# Editing a minibinder against cyanate hydratase

The target is cyanate hydratase from Polaromonas sp.

Target sequence: MNRNDITEKIITTKVAKGITWESVAKKVGLSKEWVTAGCLGQMTFDEKQAKVVGKIFGLTAEEQKWLQVVPYKGSLPTPVPTDPLIYRWYEIVSVYGTTIKELIHEEFGDGIMSAIDFSMDIVRQPDPKGDRVNVVLSGKFLPYKTY

Starting binder: GKSPKELYEESNVELFNAFLAAFRSKGNLEEELIEVRKKIRKFLKNGGTILETNSLMVNAAYQARSFLPQKELSEIGSEIEYAVMEFALAQQ

Predicted structure:
């Protein structure tokens, strides 16, 4: 038994019982984006959170301990994934990464956007011609220190 | 001795715990950041990447939300991010 076995059990149970990631996040009390990442093996749940997830997915105490194991690295088998939805994010960075950098630096100066003081929100934007995917990223600007 | 996989896994866990300790510093942040930098070097030496280092940092920050208000999370988090950025810039 390893951490990937627990992720597979969670996914199988999710499909079998019609559980949504959003409903899991509500019970855990954190954002659906973070909780989904945790269920997929990319974040570490604390003991209280692991018990909540375990109750939802029917995990034993031993299986819940695996939810508390620190992740080793990213979840993708290759540096650039072949899944069409996922690779679109790489295409965005490939085409617009330098544009994003230039415009952020023009507005804010030299620095980066925080990955810690950061939030992500994925929402449906209704549209009669076909609903849109909105992904909102908000992170604190961190100017490079000059000392 | 330990296999390359075991060294990678050990350094991964140690780095995550060092990030958490920095969030729990209670005024010892400078001392904890010395340890964070040490564990980053060890992790990178044992096959870790800057991207993985950032992922561990973010994971630790998310756990820290359970015991830190947003102001402290942001302030301590910024210092931890600057420490990680030192290694990212050194690779350029």
């Amino acid at each position: 038994m390893n951490r990937n076995d627990i992720t597979e059990k969670i996914i199988t149970t999710k499909v079998a019982k019609g559980i949504t990631w959003e409903s899991v996040a509500k019970k855990v009390g954190l954002s659906k984006e973070w909780v989904t990442a945790g269920c997929l093996g990319q974040m570490t749940f604390d003991e209280k959170q692991a018990k909540v997830v375990g109750k939802i997915f029917g995990l034993t105490a031993e299986e819940q301990k695996w939810l508390q194991v620190v992740p080793y690295k990213g979840s993708l088998p290759t540096p650039v994934p072949t899944d069409p939805l996922i690779y679109r994010w790489y295409e965005i960075v490939s085409v617009y990464g330098t544009t994003i950098k230039e415009l952020i630096h023009e507005e804010f100066g030299d620095g980066i956007m925080s990955a810690i003081d950061f939030s992500m929100d994925i929402v449906r934007q209704p549209d009669p011609k076909g609903d849109r995917v909105n992904v909102v990223l908000s992170g604190k600007f961190l100017p490079y220190k000059t000392y | 001795g330990k296999s390359p996989k075991e060294l990678y896994e050990e350094s991964n866990v140690e780095l995550f715990n060092a990030f958490l300790a920095a969030f729990r510093s209670k005024g010892n942040l400078e001392e904890e950041l010395i340890e964070v930098r040490k564990k980053i070097r060890k992790f990178l030496k044992n096959g870790g990447t800057i991207l993985e280092t950032n992922s561990l940092m973010v994971n630790a920050a998310y756990q820290a939300r359970s015991f830190l208000p947003q102001k402290e999370l942001s302030e301590i988090g910024s210092e931890i991010e600057y420490a990680v950025m030192e290694f990212a810039l050194a690779q350029q």

Every structure and every change in binding here is a computational prediction, not a measurement.

## Helices 1 and 3 against the target

What does F16->L/V58->N/N59->V/G77->M do to the starting binder, our first baseline? Binder F16 rests on target V70, V58 on target A115, and G77 grazes target I116. Binder N59 lies against target M43 and T44, hydrogen bonding to the latter. Predicted affinity decreases sharply, and the mutant has no reliable pose. Valine cannot make asparagine's side-chain hydrogen bonds, which is one plausible cause.

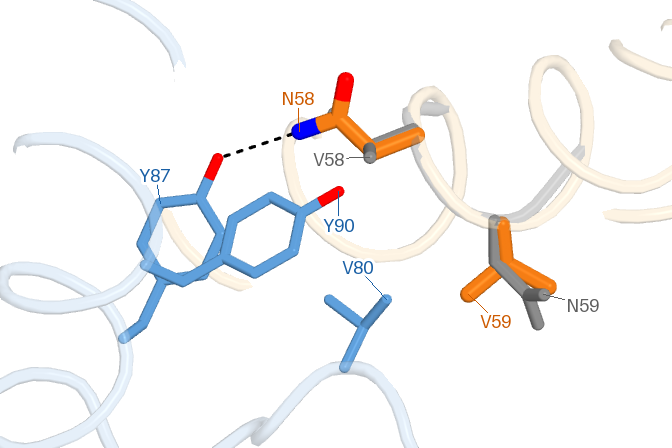
N59->V and V58->N near target V80, Y87 and Y90, with the old binder overlaid on the new pose (old side chains gray, new orange, target blue). Dashes in these pictures mark polar contacts in a single prediction; only those that persist from model to model count as bonds in the text.

How does N12->V/L89->K fare? Binder N12 brushes target V70 and P71, while L89 leans on target Y144. This mutant scores below the baseline. Its placement is uncertain, so contacts cannot explain the drop.

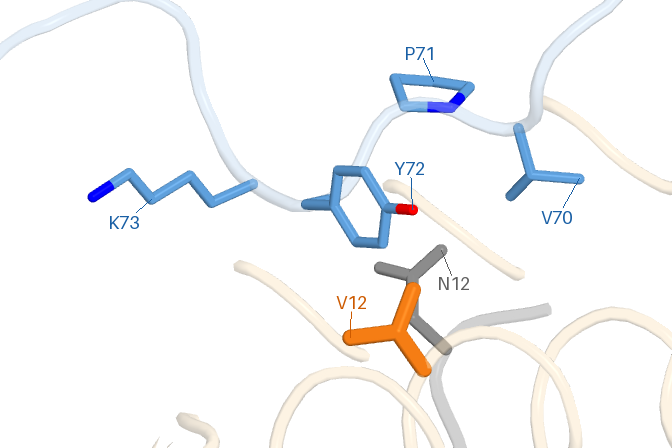
N12->V beside target V70, P71, Y72 and K73.

What comes of N54->G/S55->V/Y62->W, all in helix 3? Only Y62 has a steady partner, target W34. Predicted affinity increases, and the mutant becomes the baseline. Binder W62 reaches target L30 as well as W34, while binder E9 leaves target Y72. The larger ring probably buries more nonpolar surface, though the other edits may contribute.

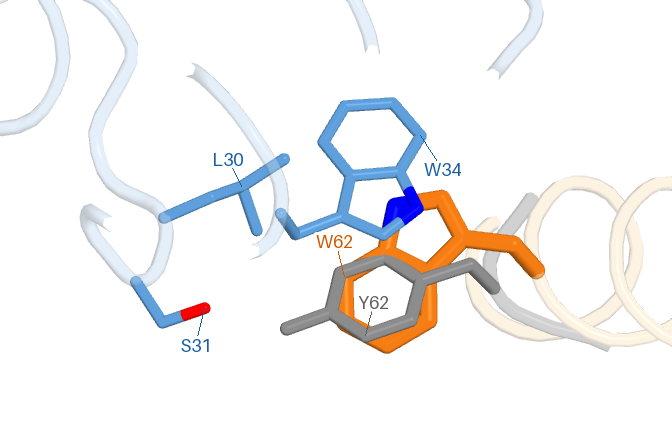
Y62->W beside target L30, S31 and W34.

## Around target Y144 and Y72

Does L73->I/L89->K make a difference? Binder L73 skims target I116, and L89 now has no lasting contact. The mutant scores level with the baseline and is set aside. I73 keeps the light touch, and K89 lies against target Y144, with no evident net benefit.

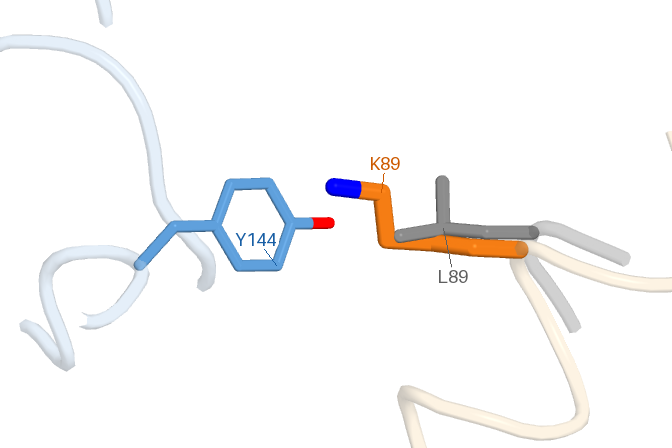
L89->K beside target Y144.

How does N12->V/L89->K behave on this baseline? Binder N12 now sits against target Y72, and L89 is free. Predicted affinity is essentially unchanged, so neither edit is kept. V12 holds target Y72 and K89 meets target Y144. Binder E52 gains a salt bridge to target K73, V55 reaches target Y72, and V58 trades target A115 for W34. The same pair scored lower earlier, so its effect appears to depend on the surrounding sequence.

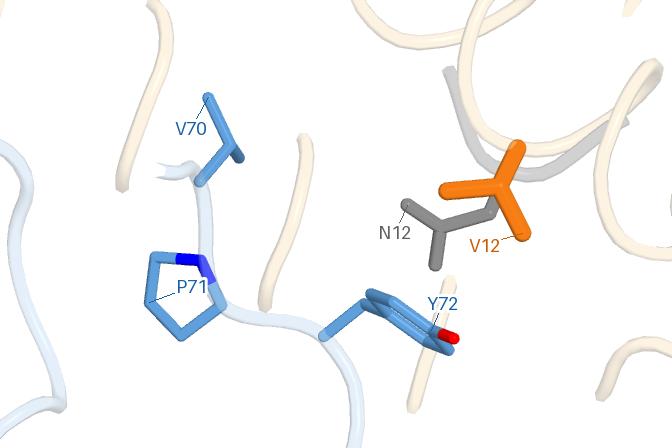
N12->V beside target V70, P71 and Y72.

What happens with R65->F/S74->Y/Y82->L? All three binder residues make hydrogen bonds: R65 to the backbone of target I116, S74 to target D117 and K140, and Y82 to the backbone of target P143. The mutant scores far below the baseline, with no dependable pose. Phenylalanine and leucine side chains cannot replace those bonds, and tyrosine may be too bulky for serine's place.

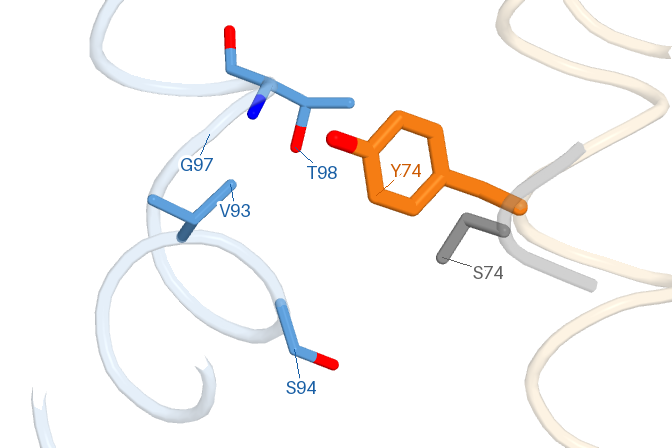
S74->Y near target V93, S94, G97 and T98, with the old binder overlaid.

## Around target T44 and W34

What is the effect of Q63->R/M85->V? Binder Q63 touches target T44, and M85 spans target I112 and Y144. Predicted affinity holds steady, and the baseline stays. R63 still meets target T44, but the shorter V85 keeps only target Y144. Helix 1 gains contacts with target P71, Y72 and K73, which may offset that loss.

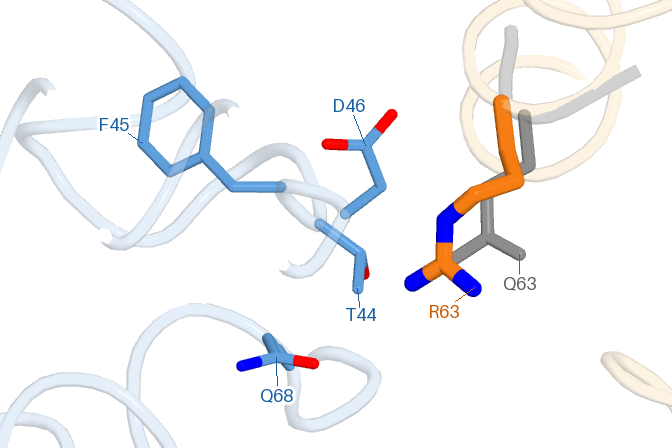
Q63->R beside target T44, F45, D46 and Q68.

And F23->V/Q63->Y? Binder F23 just reaches target I116, while Q63 rests on target T44. A large decrease in predicted affinity follows, and the pose is unresolved. Shrinking F23 could loosen the binder's own packing, or a rigid ring at 63 could fit less easily than flexible glutamine or arginine.

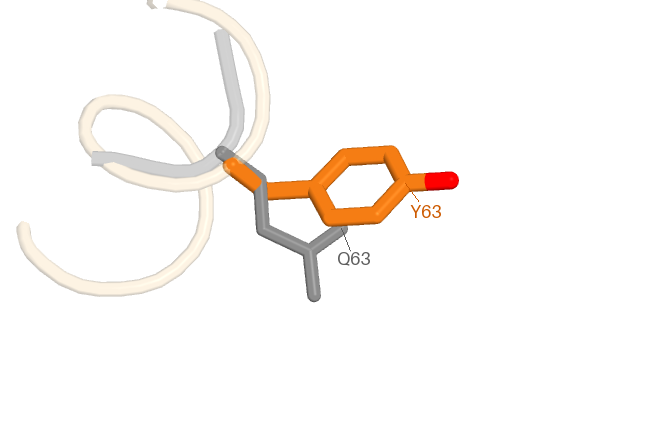
Q63->Y, with the old binder overlaid on the new pose.

Where does S66->N/L89->K land? Neither binder residue has a consistent target partner. It scores above the baseline, and both edits are carried forward. N66 lightly touches target D46 and Q49, and K89 settles against target Y144. Earlier mutants with K89 brought no gain, which hints that the longer polar side chain at 66 helps, though it is never tested alone.

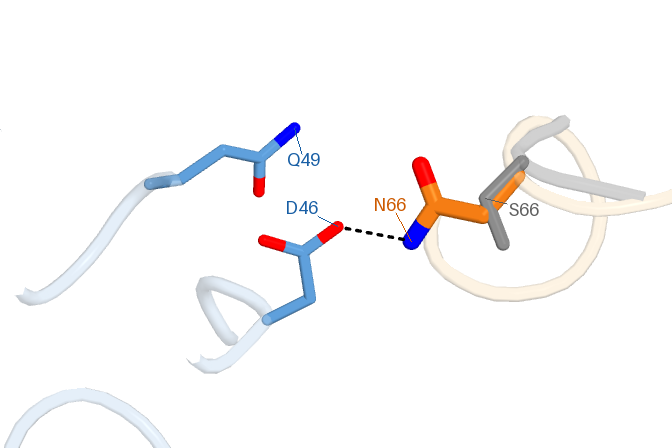
S66->N beside target D46 and Q49.

What follows from N59->V/Q63->L/Q70->N/Y82->V? Binder N59 contacts target P71, Q63 contacts target T44, and Q70 hydrogen bonds to target D117. Binder Y82 covers target L142, P143 and Y144 and makes its backbone hydrogen bond. Predicted affinity decreases steeply, leaving no trustworthy pose. Removing polar groups and a broad ring may weaken several patches at once.

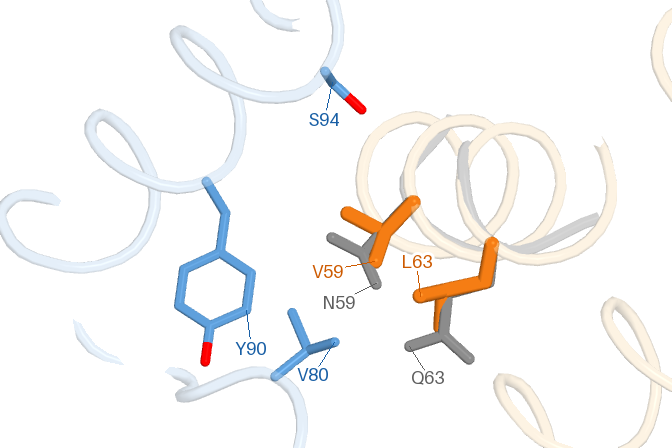
N59->V and Q63->L near target V80, Y90 and S94, with the old binder overlaid.

How does A22->I/T49->S/W62->N/Q91->L compare? Of these binder residues, only W62 steadily engages the target, at L30, W34, M43 and T44. The mutant scores below the baseline. N62 retains only target M43. Elsewhere, binder N12 loses target Y72 as F16 gains it, E9 forms a salt bridge with target K73, and Q63 meets target V70. Loss of the large aromatic surface is the likeliest cause.

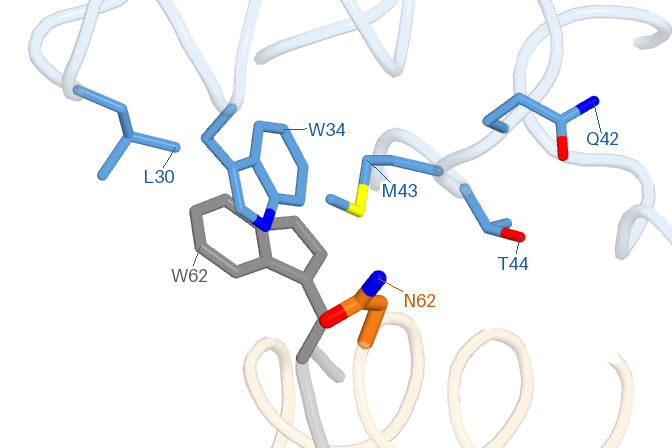
W62->N beside target L30, W34, Q42, M43 and T44.

What about W62->S/R65->K/E79->I/Y82->D? Binder W62 covers the target W34 patch, and Y82 the target stretch from L142 to Y144. Binder R65 grazes target W34, I116 and F118, while E79 has no regular partner. Predicted affinity decreases greatly, and no clear pose emerges. Exchanging two aromatic side chains for small polar ones probably strips away too much packing.

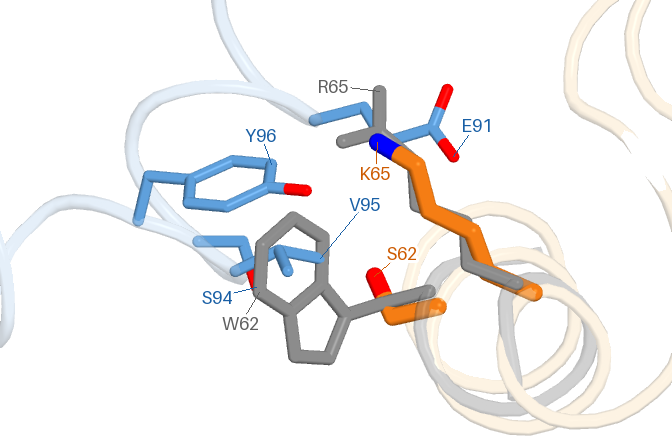
W62->S and R65->K near target E91, S94, V95 and Y96, with the old binder overlaid.

## Around target I116 and D117

How does the binder respond to N12->V/T53->I/L73->I? Its N12 lies on target Y72, L73 brushes target I116, and T53 makes no stable target contact. The mutant scores far below the baseline and cannot be placed with confidence. These modest contacts do not explain so large a drop. The other two edits were tolerated on the previous baseline, so suspicion falls on T53->I.

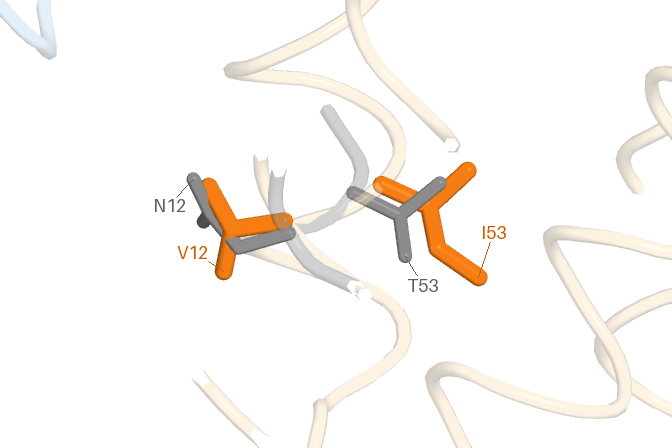
N12->V and T53->I, with the old binder overlaid on the new pose.

What does F16->Q/S74->T/Y82->D bring? Binder F16 touches target V70, S74 bonds to target D117 and K140, and Y82 lies over target P143 and its neighbours. There is a large decrease in predicted affinity, with no settled pose. Losing two rings is a plausible reason, and threonine's extra methyl could crowd position 74 even though a hydroxyl remains.

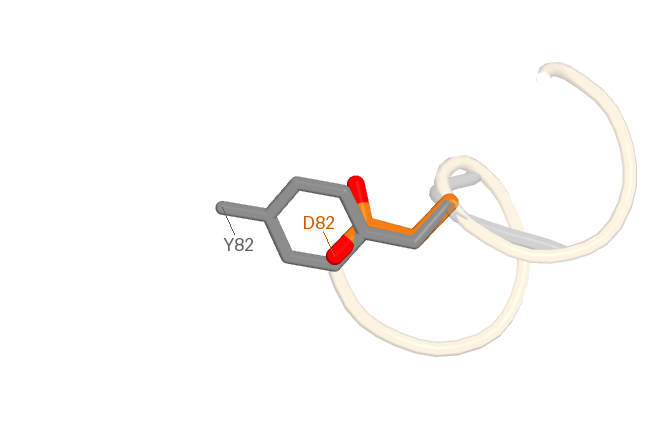
Y82->D, with the old binder overlaid on the new pose.

Where does W62->N/S74->N/M85->Y stand? Binder W62 sits on the target W34 patch, S74 links target D117 and K140, and M85 meets target I112. It scores far below the baseline, and its pose is uncertain. The earlier mutant with W62->N lost less, suggesting an added cost from the larger side chain at 74, at 85 or both.

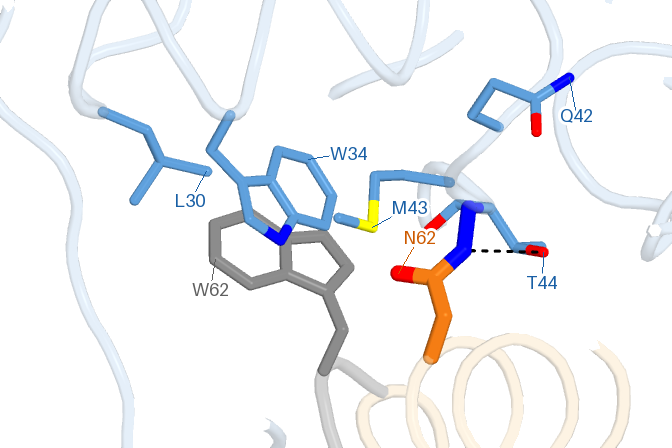
W62->N with target L30, W34, Q42, M43 and T44.

What results from V55->Q/A61->M/S74->K? Binder V55 has no firm contact here, A61 nestles against target I116, and S74 bonds to target D117 and K140. Predicted affinity decreases heavily, without a credible pose. Every edit lengthens a side chain, so crowding is a reasonable guess. Lysine might pair with target D117, but it could also repel target K140.

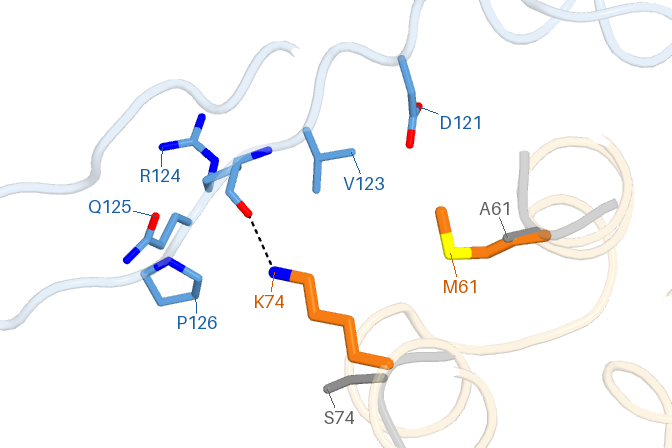
S74->K and A61->M near target D121, V123, R124, Q125 and P126, with the old binder overlaid.

## The target's Y72 and S114 loops

How does N12->V/R24->K/L73->I/A83->I turn out? Binder N12 contacts target Y72 and L73 skims target I116, while R24 and A83 lack steady partners. Predicted affinity increases slightly, making this the baseline. V12 and I73 preserve the old contacts. Binder Y8 gains target Y72 and K73, E52 gains target Y72, and W62 loses target L30. Closer packing around target Y72 may explain the small gain. Since V12 and I73 can coexist, T53->I also looks more likely to have caused the earlier drop.

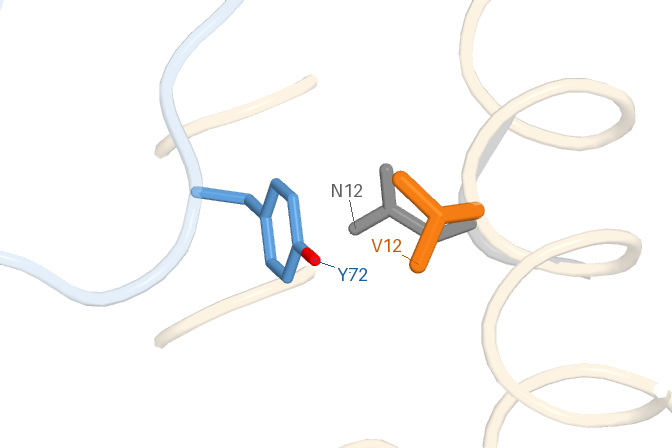
N12->V beside target Y72.

What does V55->L/M57->I change? Binder V55 now fits against target P71 and Y72, and M57 against target I116. The mutant scores far below the baseline, with no reliable placement. Both positions stay hydrophobic, so side-chain length and branching probably matter at one or both.

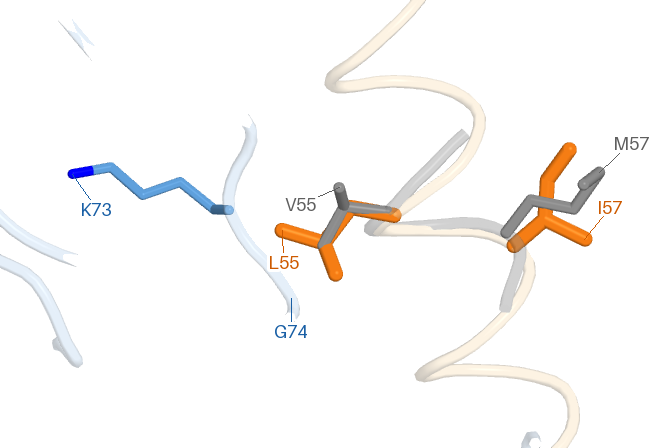
V55->L and M57->I near target K73 and G74, with the old binder overlaid.

How does W62->V/Q63->H/S74->N/E81->K fare? Binder W62 rests on target W34, Q63 grazes target T44 and V70, and S74 bonds to target D117 and K140. Binder E81 hydrogen bonds to target S114 and the A115 backbone, and touches target I116 and L142. Predicted affinity decreases sharply, and the pose is unresolved. Lysine reverses the charge at 81 and cannot accept those bonds, a likely cost alongside the loss of tryptophan.

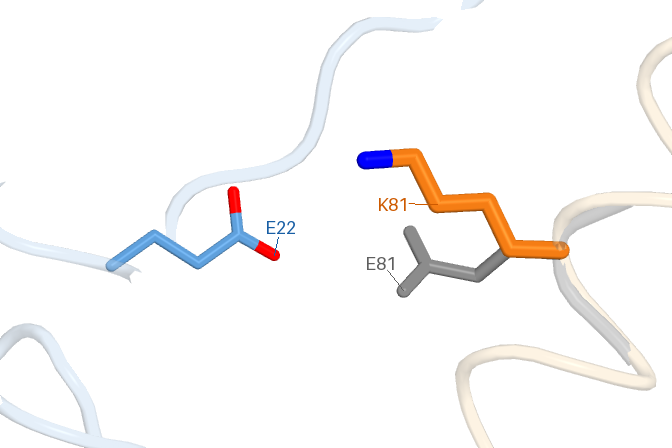
E81->K near target E22, with the old binder overlaid.

## The whole interface

The best design carries N12->V/R24->K/N54->G/S55->V/Y62->W/S66->N/L73->I/A83->I/L89->K. It scores far above the starting binder, and its interface is predicted with moderate confidence.

Final binder: GKSPKELYEESVVELFNAFLAAFKSKGNLEEELIEVRKKIRKFLKNGGTILETGVLMVNAAWQARNFLPQKEISEIGSEIEYIVMEFAKAQQ

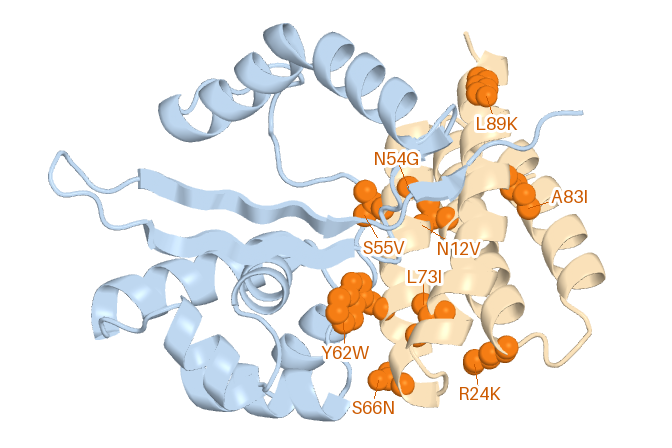
The final complex, with the target pale blue, the binder pale orange and side chains that differ from the start as orange spheres.

Because the edits come in groups, preferences at single positions are inferences. The predictions favor large aromatics at binder 62 and 82: tryptophan against target W34, and tyrosine along target L142 to Y144, where it also bonds to the backbone. They favor keeping the binder's hydrogen-bonding side chains too: N59 for target T44, R65 for the target I116 backbone, a small S74 for target D117 and K140, and an acidic E81 for target S114 and A115.

Around these, the favored packing is mostly nonpolar and closely fitted. Binder Y8, V12 and V55 gather at target Y72, F16 covers target V70, M57 and A61 meet target I116, and M85 reaches target I112. Binder N66 and K89 are favored as a pair.

The predictions argue against shrinking the aromatics, enlarging S74 or A61, reversing the charge of E81, or reshaping V55 and M57 together. They also favor leaving binder T53 alone, even though it has no steady contact with the target.